The target is single-stranded DNA-binding protein: MANLNKIILVGNLTADPEMRFTVDGSAVTKYRLAVQRPPKSDGGESGVDFIPIVTFGRLAEISGEYLKKGKTVLVEGRIQVRSYTTTEGQSKWATEVIANVMRMLDKKGMEETPSGSEKATEAAGAGSAVDLDSEDALYDDIPF

The starting nanobody, numbered sequentially along its chain, is: EVQLVESGGGLVQAGGSLRLSCVASGIDLSKSFNAWYRQPPGNERDWVATIHRDKTWYADSVKGRFTVSRDNAKNTLYLQMNSLEPEDTATYYCWDDKAKIWGQGTLVTVSS

This is the structural model for those sequences.
């Protein structure tokens, strides 16, 4: 039976990513994207969705190393919905995006070099395609 | 040929300090993610800390007490452990992500 679970998002990180490592040495990186909702038909103020993103493996290493609060990224992945029980005993649902593609969309330019500052080595990575190991995104496990 | 060798483990009283060393041969630690893991007696291995270039990451249980560092001239990874608690008792392992190898471990015992 054929299945499809695909999501594509563009948004901004709300905070620096959190990066952790599994017992097998693999990286896991988590962050949230702020994604604008479409404008209302009457021109009123639109809302924002805050979407949790989880990555694994090499993508997690790259994401944890290069992403920072405010970065604009394109993410492709799948939606994962899981249930959990709170410390108060309530059953709850969490929706996360398991990403297997990440592109940084910001360009870091050299408009003005501040006195006494050095060029960041990250400038060459901004806006560049990153070599991704999509095989890590095929696992449904959330390591911790 | 390629090896990671941990040392510096031992018996220490709660509140004490130890520094672990992991000497690498056959690989250059400066080119990879390097990590410390620990395995408490009878339990699964847990991640402790990772260093890559100028960045470090720590498990919540050790933040503020443990410091990972690397001396590239000596090709050696360190773990400074302060304010040790009995729950820190474990065999500590060094990990190199590029070579995908573990050291043999060094035992740390923290007495109450």
């Amino acid at each position: 039976m054929a299945n499809l679970n695909k999501i594509i998002l563009v948004g901004n990180l709300t905070a620096d990513p959190e990066m952790r490592f599994t017992v097998d040495g693999s990286a896991v990186t988590k962050y949230r994207l702020a994604v604008q909702r479409p404008p209302k038909s009457d021109g009123g103020e639109s809302g924002v969705d805050f979407i949790p993103i989880v990555t694994f493996g090499r993508l997690a290493e790259i994401s944890g190393e290069y992403l920072k609060k405010g970065k604009t990224v394109l993410v492709e992945g799948r939606i994962q919905v899981r249930s959990y029980t709170t410390t108060e005993g309530q059953s709850k649902w969490a929706t996360e995006v398991i990403a297997n593609v990440m592109r940084m969309l910001d360009k870091k330019g050299m408009e003005e070099t501040p006195s006494g500052s050095e060029k960041a080595t990250e400038a060459a990575g901004a806006g560049s395609a990153v070599d991704l190991d999509s095989e890590d995104a095929l696992y449904d496990d959330i390591p911790f | 040929e390629v090896q990671l060798v941990e040392s510096g483990g031992g018996l220490v009283q709660a509140g004490g300090s130890l520094r672990l060393s992991c000497v690498a041969s056959g690989i250059d630690l400066s080119k990879s993610f390097n990590a410390w893991y620990r395995q408490p007696p009878g339990n699964e291995r847990d991640w402790v800390a990772t260093i890559h270039r100028d960045k470090t990451w720590y498990a919540d249980s050790v933040k503020g007490r443990f410091t990972v560092s690397r001396d590239n001239a000596k090709n050696t990874l360190y773990l400074q452990m302060n304010s040790l608690e009995p729950e820190d008792t474990a065999t500590y392992y060094c990990w190199d992500d590029k070579a995908k190898i573990w050291g043999q471990g060094t035992l740390v015992t923290v007495s109450s």

Every structure and effect on binding described here is computed rather than measured.

The first variant is Thr50Trp/Trp95Arg/Asp97Phe. In the starting binder, Thr50 rests on target Phe21, Trp95 lies against target Gly25, and Asp97 sits near the like charge of target Glu61. The predicted effect on affinity is strongly detrimental. The variant cannot be placed reliably on the target, so its contacts offer no explanation.

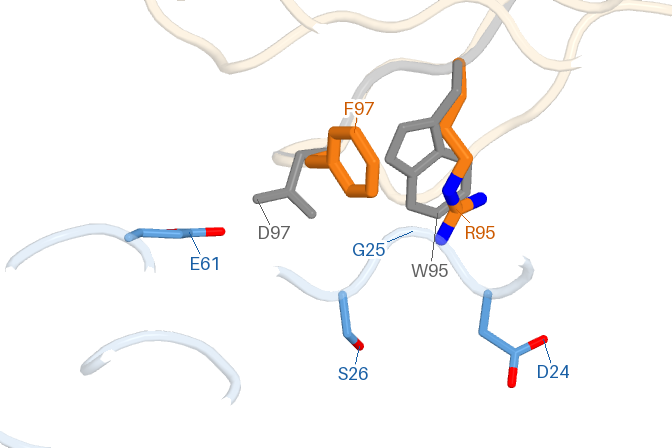
Asp97Phe and Trp95Arg, overlaid on the earlier pose near target Gly25 and Glu61, with old side chains gray, new ones orange and target residues blue. Here and below, any dashes link polar atoms that lie close in one sampled model; the text goes by what most predictions agree on, which may be fewer bonds.

Phe33Leu/Arg53Ile/Trp57Thr replaces two binder rings, in CDR1 and CDR2, that touch target Met19 and Phe21, along with an arginine paired with target Glu65. Per the model, these edits probably lower affinity sharply. No dependable pose emerges. Losing both aromatic packing and a salt bridge is a plausible cause.

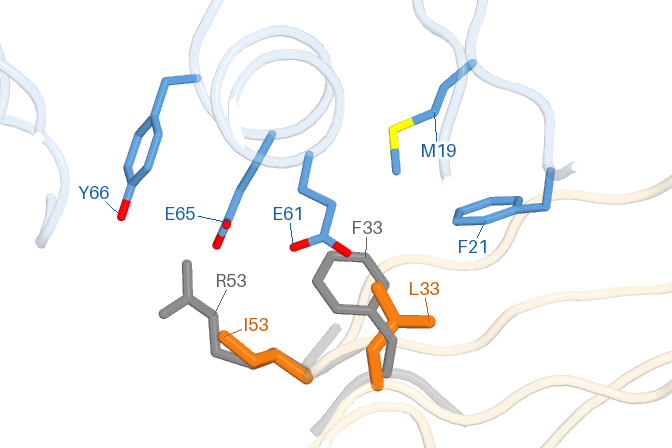
Phe33Leu and Arg53Ile, overlaid on the earlier pose near target Met19, Phe21 and Glu65.

Thr50Phe changes only the small CDR2 residue that meets target Phe21. The prediction is a much worse binder. Its position on the target is uncertain, but a ring may simply not fit where threonine does.

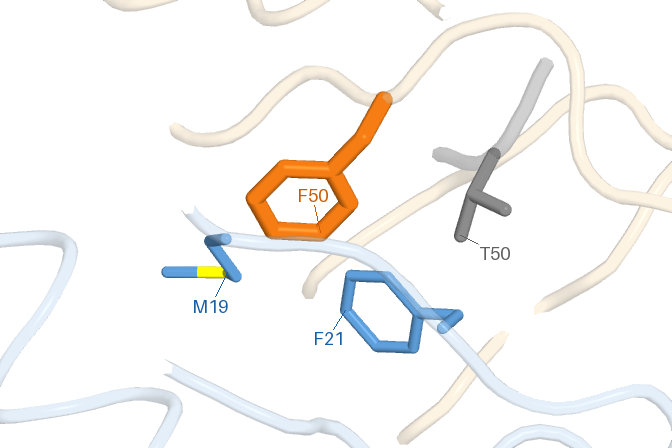
Thr50Phe beside target Met19 and Phe21.

Thr50Tyr puts a hydroxyl-bearing ring at the same contact with target Phe21. Benchmarked against the best design so far, still the starting one, it ranks far lower for predicted binding. The pose is again unresolved, and restoring a hydroxyl evidently does not offset the bulk.

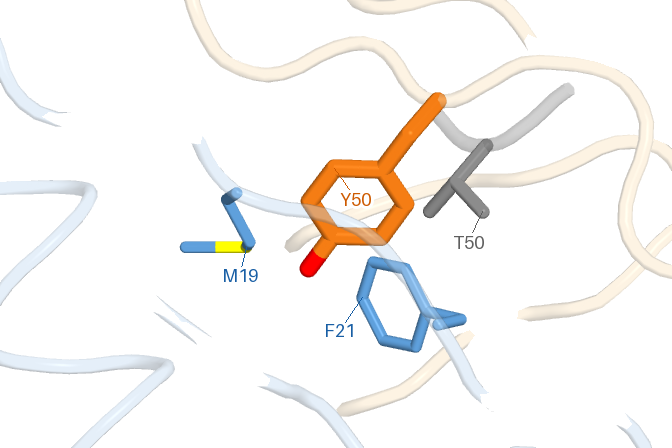
Thr50Tyr beside target Met19 and Phe21.

The binder is next altered by His52Met/Asp97Arg, where His52 grazes target Glu65 and Asp97, in CDR3, faces target Glu61. Its predicted grip tightens, and both edits are carried forward. Met52 lies against target Glu65, Arg97 forms a salt bridge with target Glu61, and binder Lys55 gains a hydrogen bond to the backbone of target Gly64. Relieved charge repulsion and added packing may both contribute.

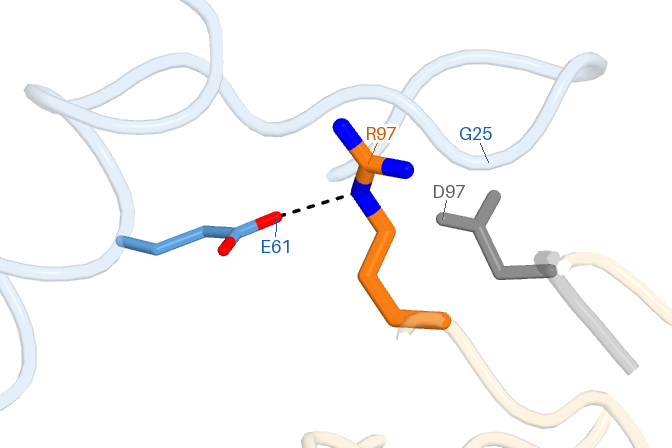
Asp97Arg near target Gly25 and Glu61.

In Phe33Tyr/Lys55Arg/Trp57Tyr, the outgoing Phe33 touches target Met19, Phe21 and Glu61, Lys55 bonds to the target backbone at Gly64, Glu65 and Leu67, and Trp57 rests on target Met19. The expected effect on affinity is beneficial, and all three edits are kept. Tyr33 hydrogen-bonds to target Glu65, while Arg55 retains the bonds to target Gly64 and Leu67. Tyr57 still meets target Met19 and adds a bond to the target's Gly64 backbone. Rings that can both pack and donate a hydrogen bond may suit this partly polar surface, though no edit is tested alone.

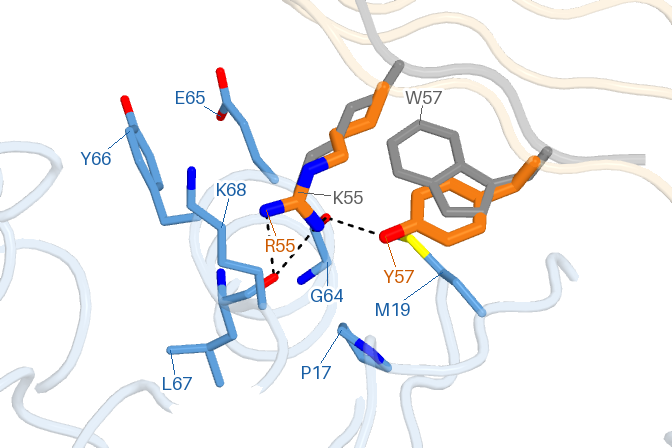
Lys55Arg and Trp57Tyr near target Met19, Gly64, Glu65 and Leu67.

Arg55His/Tyr57Met/Arg97Tyr replaces the side chains that bond to the target backbone at Gly64 and Leu67, plus the partner of target Glu61. Per the model, affinity probably falls steeply. No trustworthy arrangement is found, perhaps because several polar anchors disappear together.

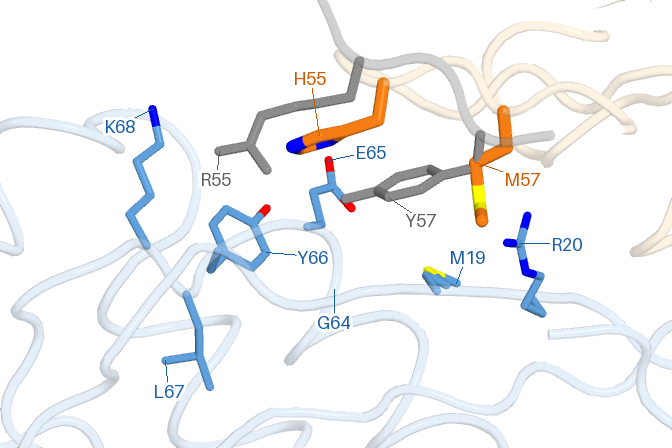
Arg55His and Tyr57Met near target Met19, Gly64 and Leu67.

Tyr33Lys/Met52Ile changes two binder residues that lie against target Glu61 and Glu65, with Met52 also reaching target Met19. The computed result is a much worse binder. Lys33 forms salt bridges with both glutamates, but Ile52 no longer reaches target Glu61, and binder Tyr57 loses its packing against target Gly64. Charge pairing apparently cannot replace the fit of a ring and a flexible, unbranched chain.

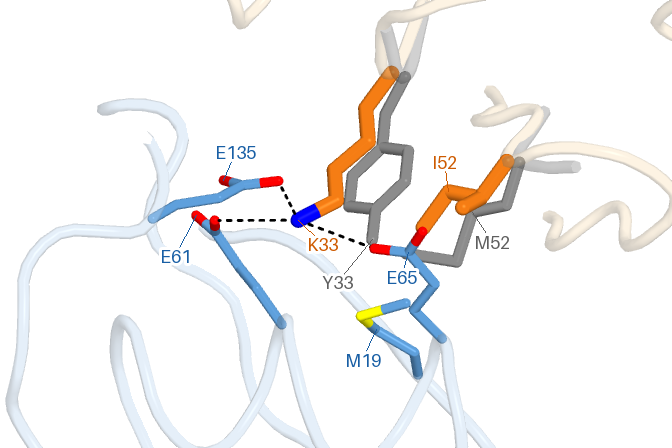
Tyr33Lys and Met52Ile near target Met19, Glu61 and Glu65, with the old binder overlaid on the new pose.

Asp54His edits a CDR2 residue in marginal contact with target Glu65. Against the best design so far, this variant ranks higher for predicted binding and is carried forward. Binder His54 and Arg53 both gain backbone hydrogen bonds to target Glu65, while binder Tyr33 loses contact with it. Removing a negative charge may let the loop settle against the glutamate.

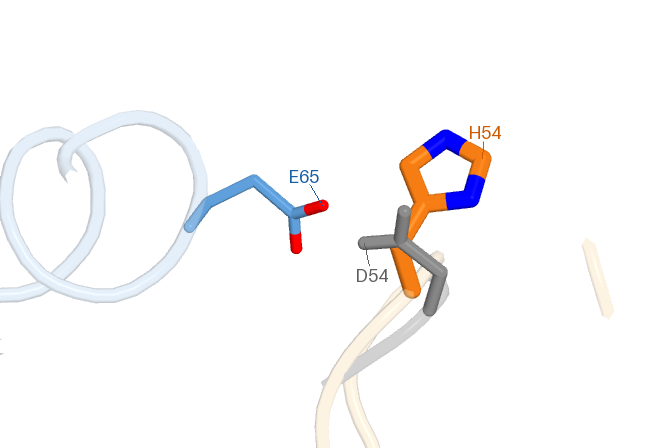
Asp54His beside target Glu65.

The binder is then altered by Met52Lys/Tyr57Trp. Met52 spans target Met19, Glu61 and Glu65, and Tyr57 meets target Met19 and Gly64. The modelled grip loosens greatly. Lys52 pairs with target Glu65 and Trp57 covers target Met19 and Phe21, but the binder shifts, losing hydrogen bonds at its positions 53, 54, 55 and 57. That disruption probably outweighs the new salt bridge.

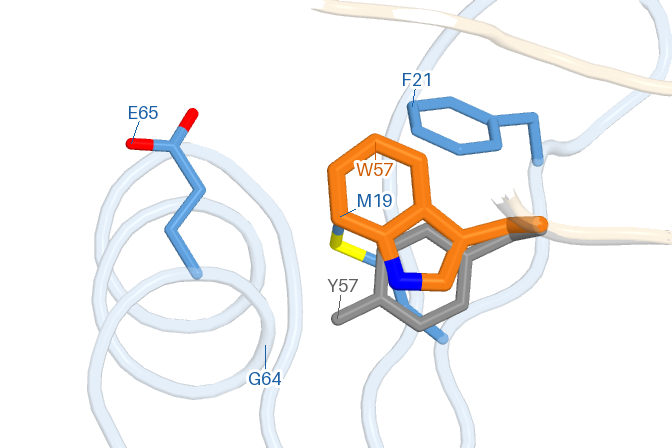
Tyr57Trp near target Met19, Phe21 and Gly64, with the old binder overlaid on the new pose.

Thr50Ile makes the binder residue against target Phe21 somewhat larger and nonpolar. The predicted effect on affinity is detrimental. Ile50 keeps that contact, and binder Tyr33 regains its bond to target Glu65, so the contacts do not explain the decline. Together with the aromatic variants, it suggests limited room here.

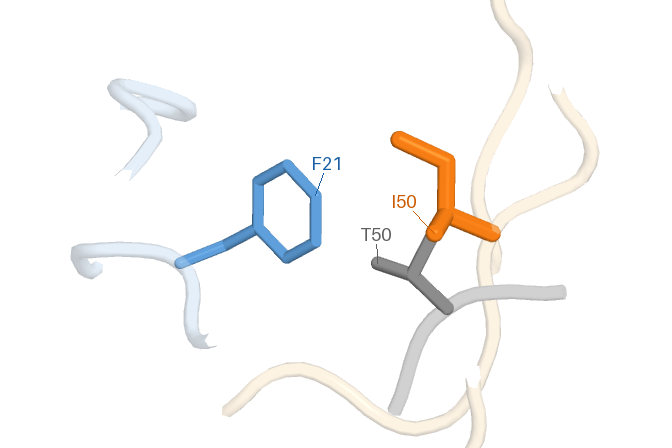
Thr50Ile beside target Phe21.

Tyr33Asp/Arg55Ser/Tyr57His replaces the ring against target Glu61 and the side chains bonded to target Gly64 and Leu67. Per the model, these edits probably reduce affinity a great deal. The binder moves, Asp33 sits near the like charge of target Glu61, and Ser55 and His57 touch the target without bonding to its backbone. Repulsion and lost hydrogen bonds are both likely costs.

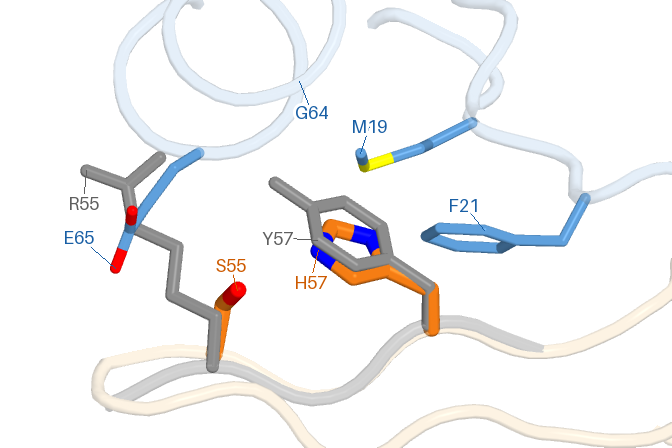
Arg55Ser and Tyr57His near target Met19, Phe21, Gly64 and Glu65, with the old binder overlaid on the new pose.

Arg97Tyr removes an arginine that pairs with target Glu61 but also lies near the positive target Arg58. The prediction is essentially no change in binding, and Arg97 stays. Tyr97 lies against target Phe21 and Gly25, while binder Tyr37 and Trp95 lose their contacts with that glycine. New packing and reduced repulsion may balance the losses, so the salt bridge appears replaceable.

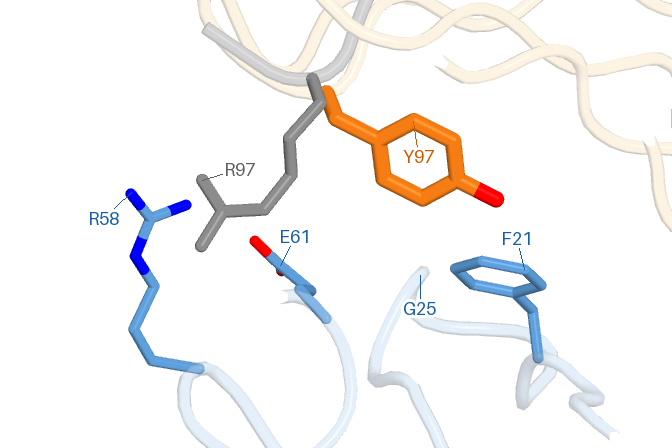
Arg97Tyr among target Phe21, Gly25, Arg58 and Glu61.

Arg55Lys/Arg97Lys keeps both positive charges, one at the target backbone of Gly64 and Leu67 and one at target Glu61. Benchmarked against the best design so far, it ranks lower for predicted binding. The lysines preserve the hydrogen bonds and salt bridge, but Lys97 lacks arginine's packing against target Glu61, and binder Arg53 loses its backbone bond to target Glu65. Arginine's broader end group may fit better at one or both sites.

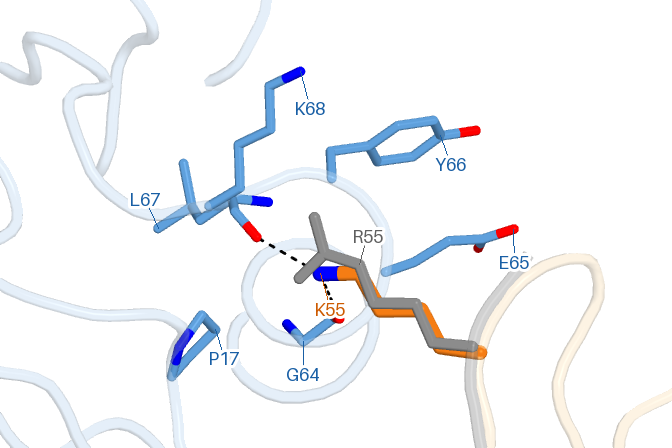
Arg55Lys near target Gly64, Glu65 and Leu67.

The binder is altered by Tyr33Phe/Met52His, where both old residues touch target Glu61 and Met52 also meets target Met19 and Glu65. Its predicted grip becomes much looser. Phe33 reaches target Phe21 and His52 bonds to target Glu65, but the pose changes. Binder Arg53 and His54 lose their bonds to that glutamate, and binder Arg55 releases target Leu67, which may account for the drop.

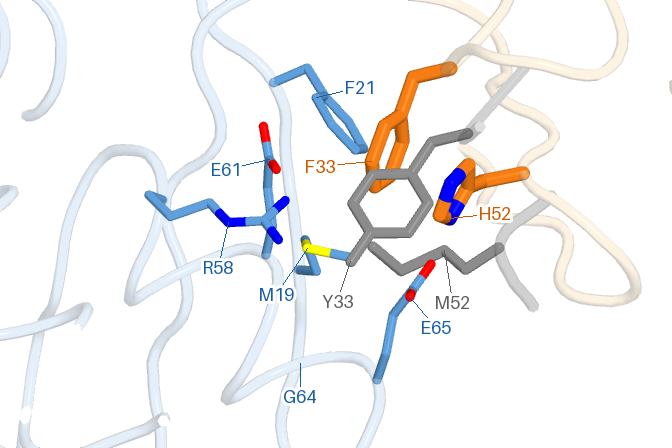
Tyr33Phe and Met52His near target Met19, Phe21, Glu61 and Glu65.

The best design overall carries Phe33Tyr/His52Met/Asp54His/Lys55Arg/Trp57Tyr/Asp97Arg. It is predicted to bind far better than the start, with moderate confidence in the modelled interface.

Its sequence is: EVQLVESGGGLVQAGGSLRLSCVASGIDLSKSYNAWYRQPPGNERDWVATIMRHRTYYADSVKGRFTVSRDNAKNTLYLQMNSLEPEDTATYYCWDRKAKIWGQGTLVTVSS

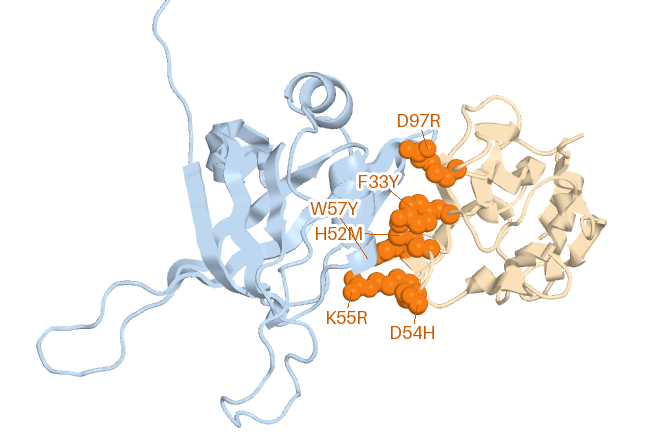
The final complex, with the target pale blue, the binder pale orange and side chains that differ from the start as orange spheres.

The predictions favor a binder whose CDR2 hydrogen-bonds to target Gly64, Glu65 and Leu67 while covering target Met19. That means flexible, nonpolar methionine at binder position 52, histidine rather than aspartate at 54, a long hydrogen-bond donor such as arginine at 55, and tyrosine at 57. Near target Glu61, they favor tyrosine at binder position 33 and either arginine or tyrosine at 97. Several of these preferences rest on combined edits. Binder position 50 does best as a small threonine against target Phe21. Framework residues Tyr37, Trp47 and Asp60 of the binder, never varied, complete the interface along the target stretch from Arg20 to Gly25.

The predictions disfavor bulk at binder position 50, acidic side chains near target Glu61 and Glu65, and new salt bridges gained at the expense of close packing or the CDR2 hydrogen bonds.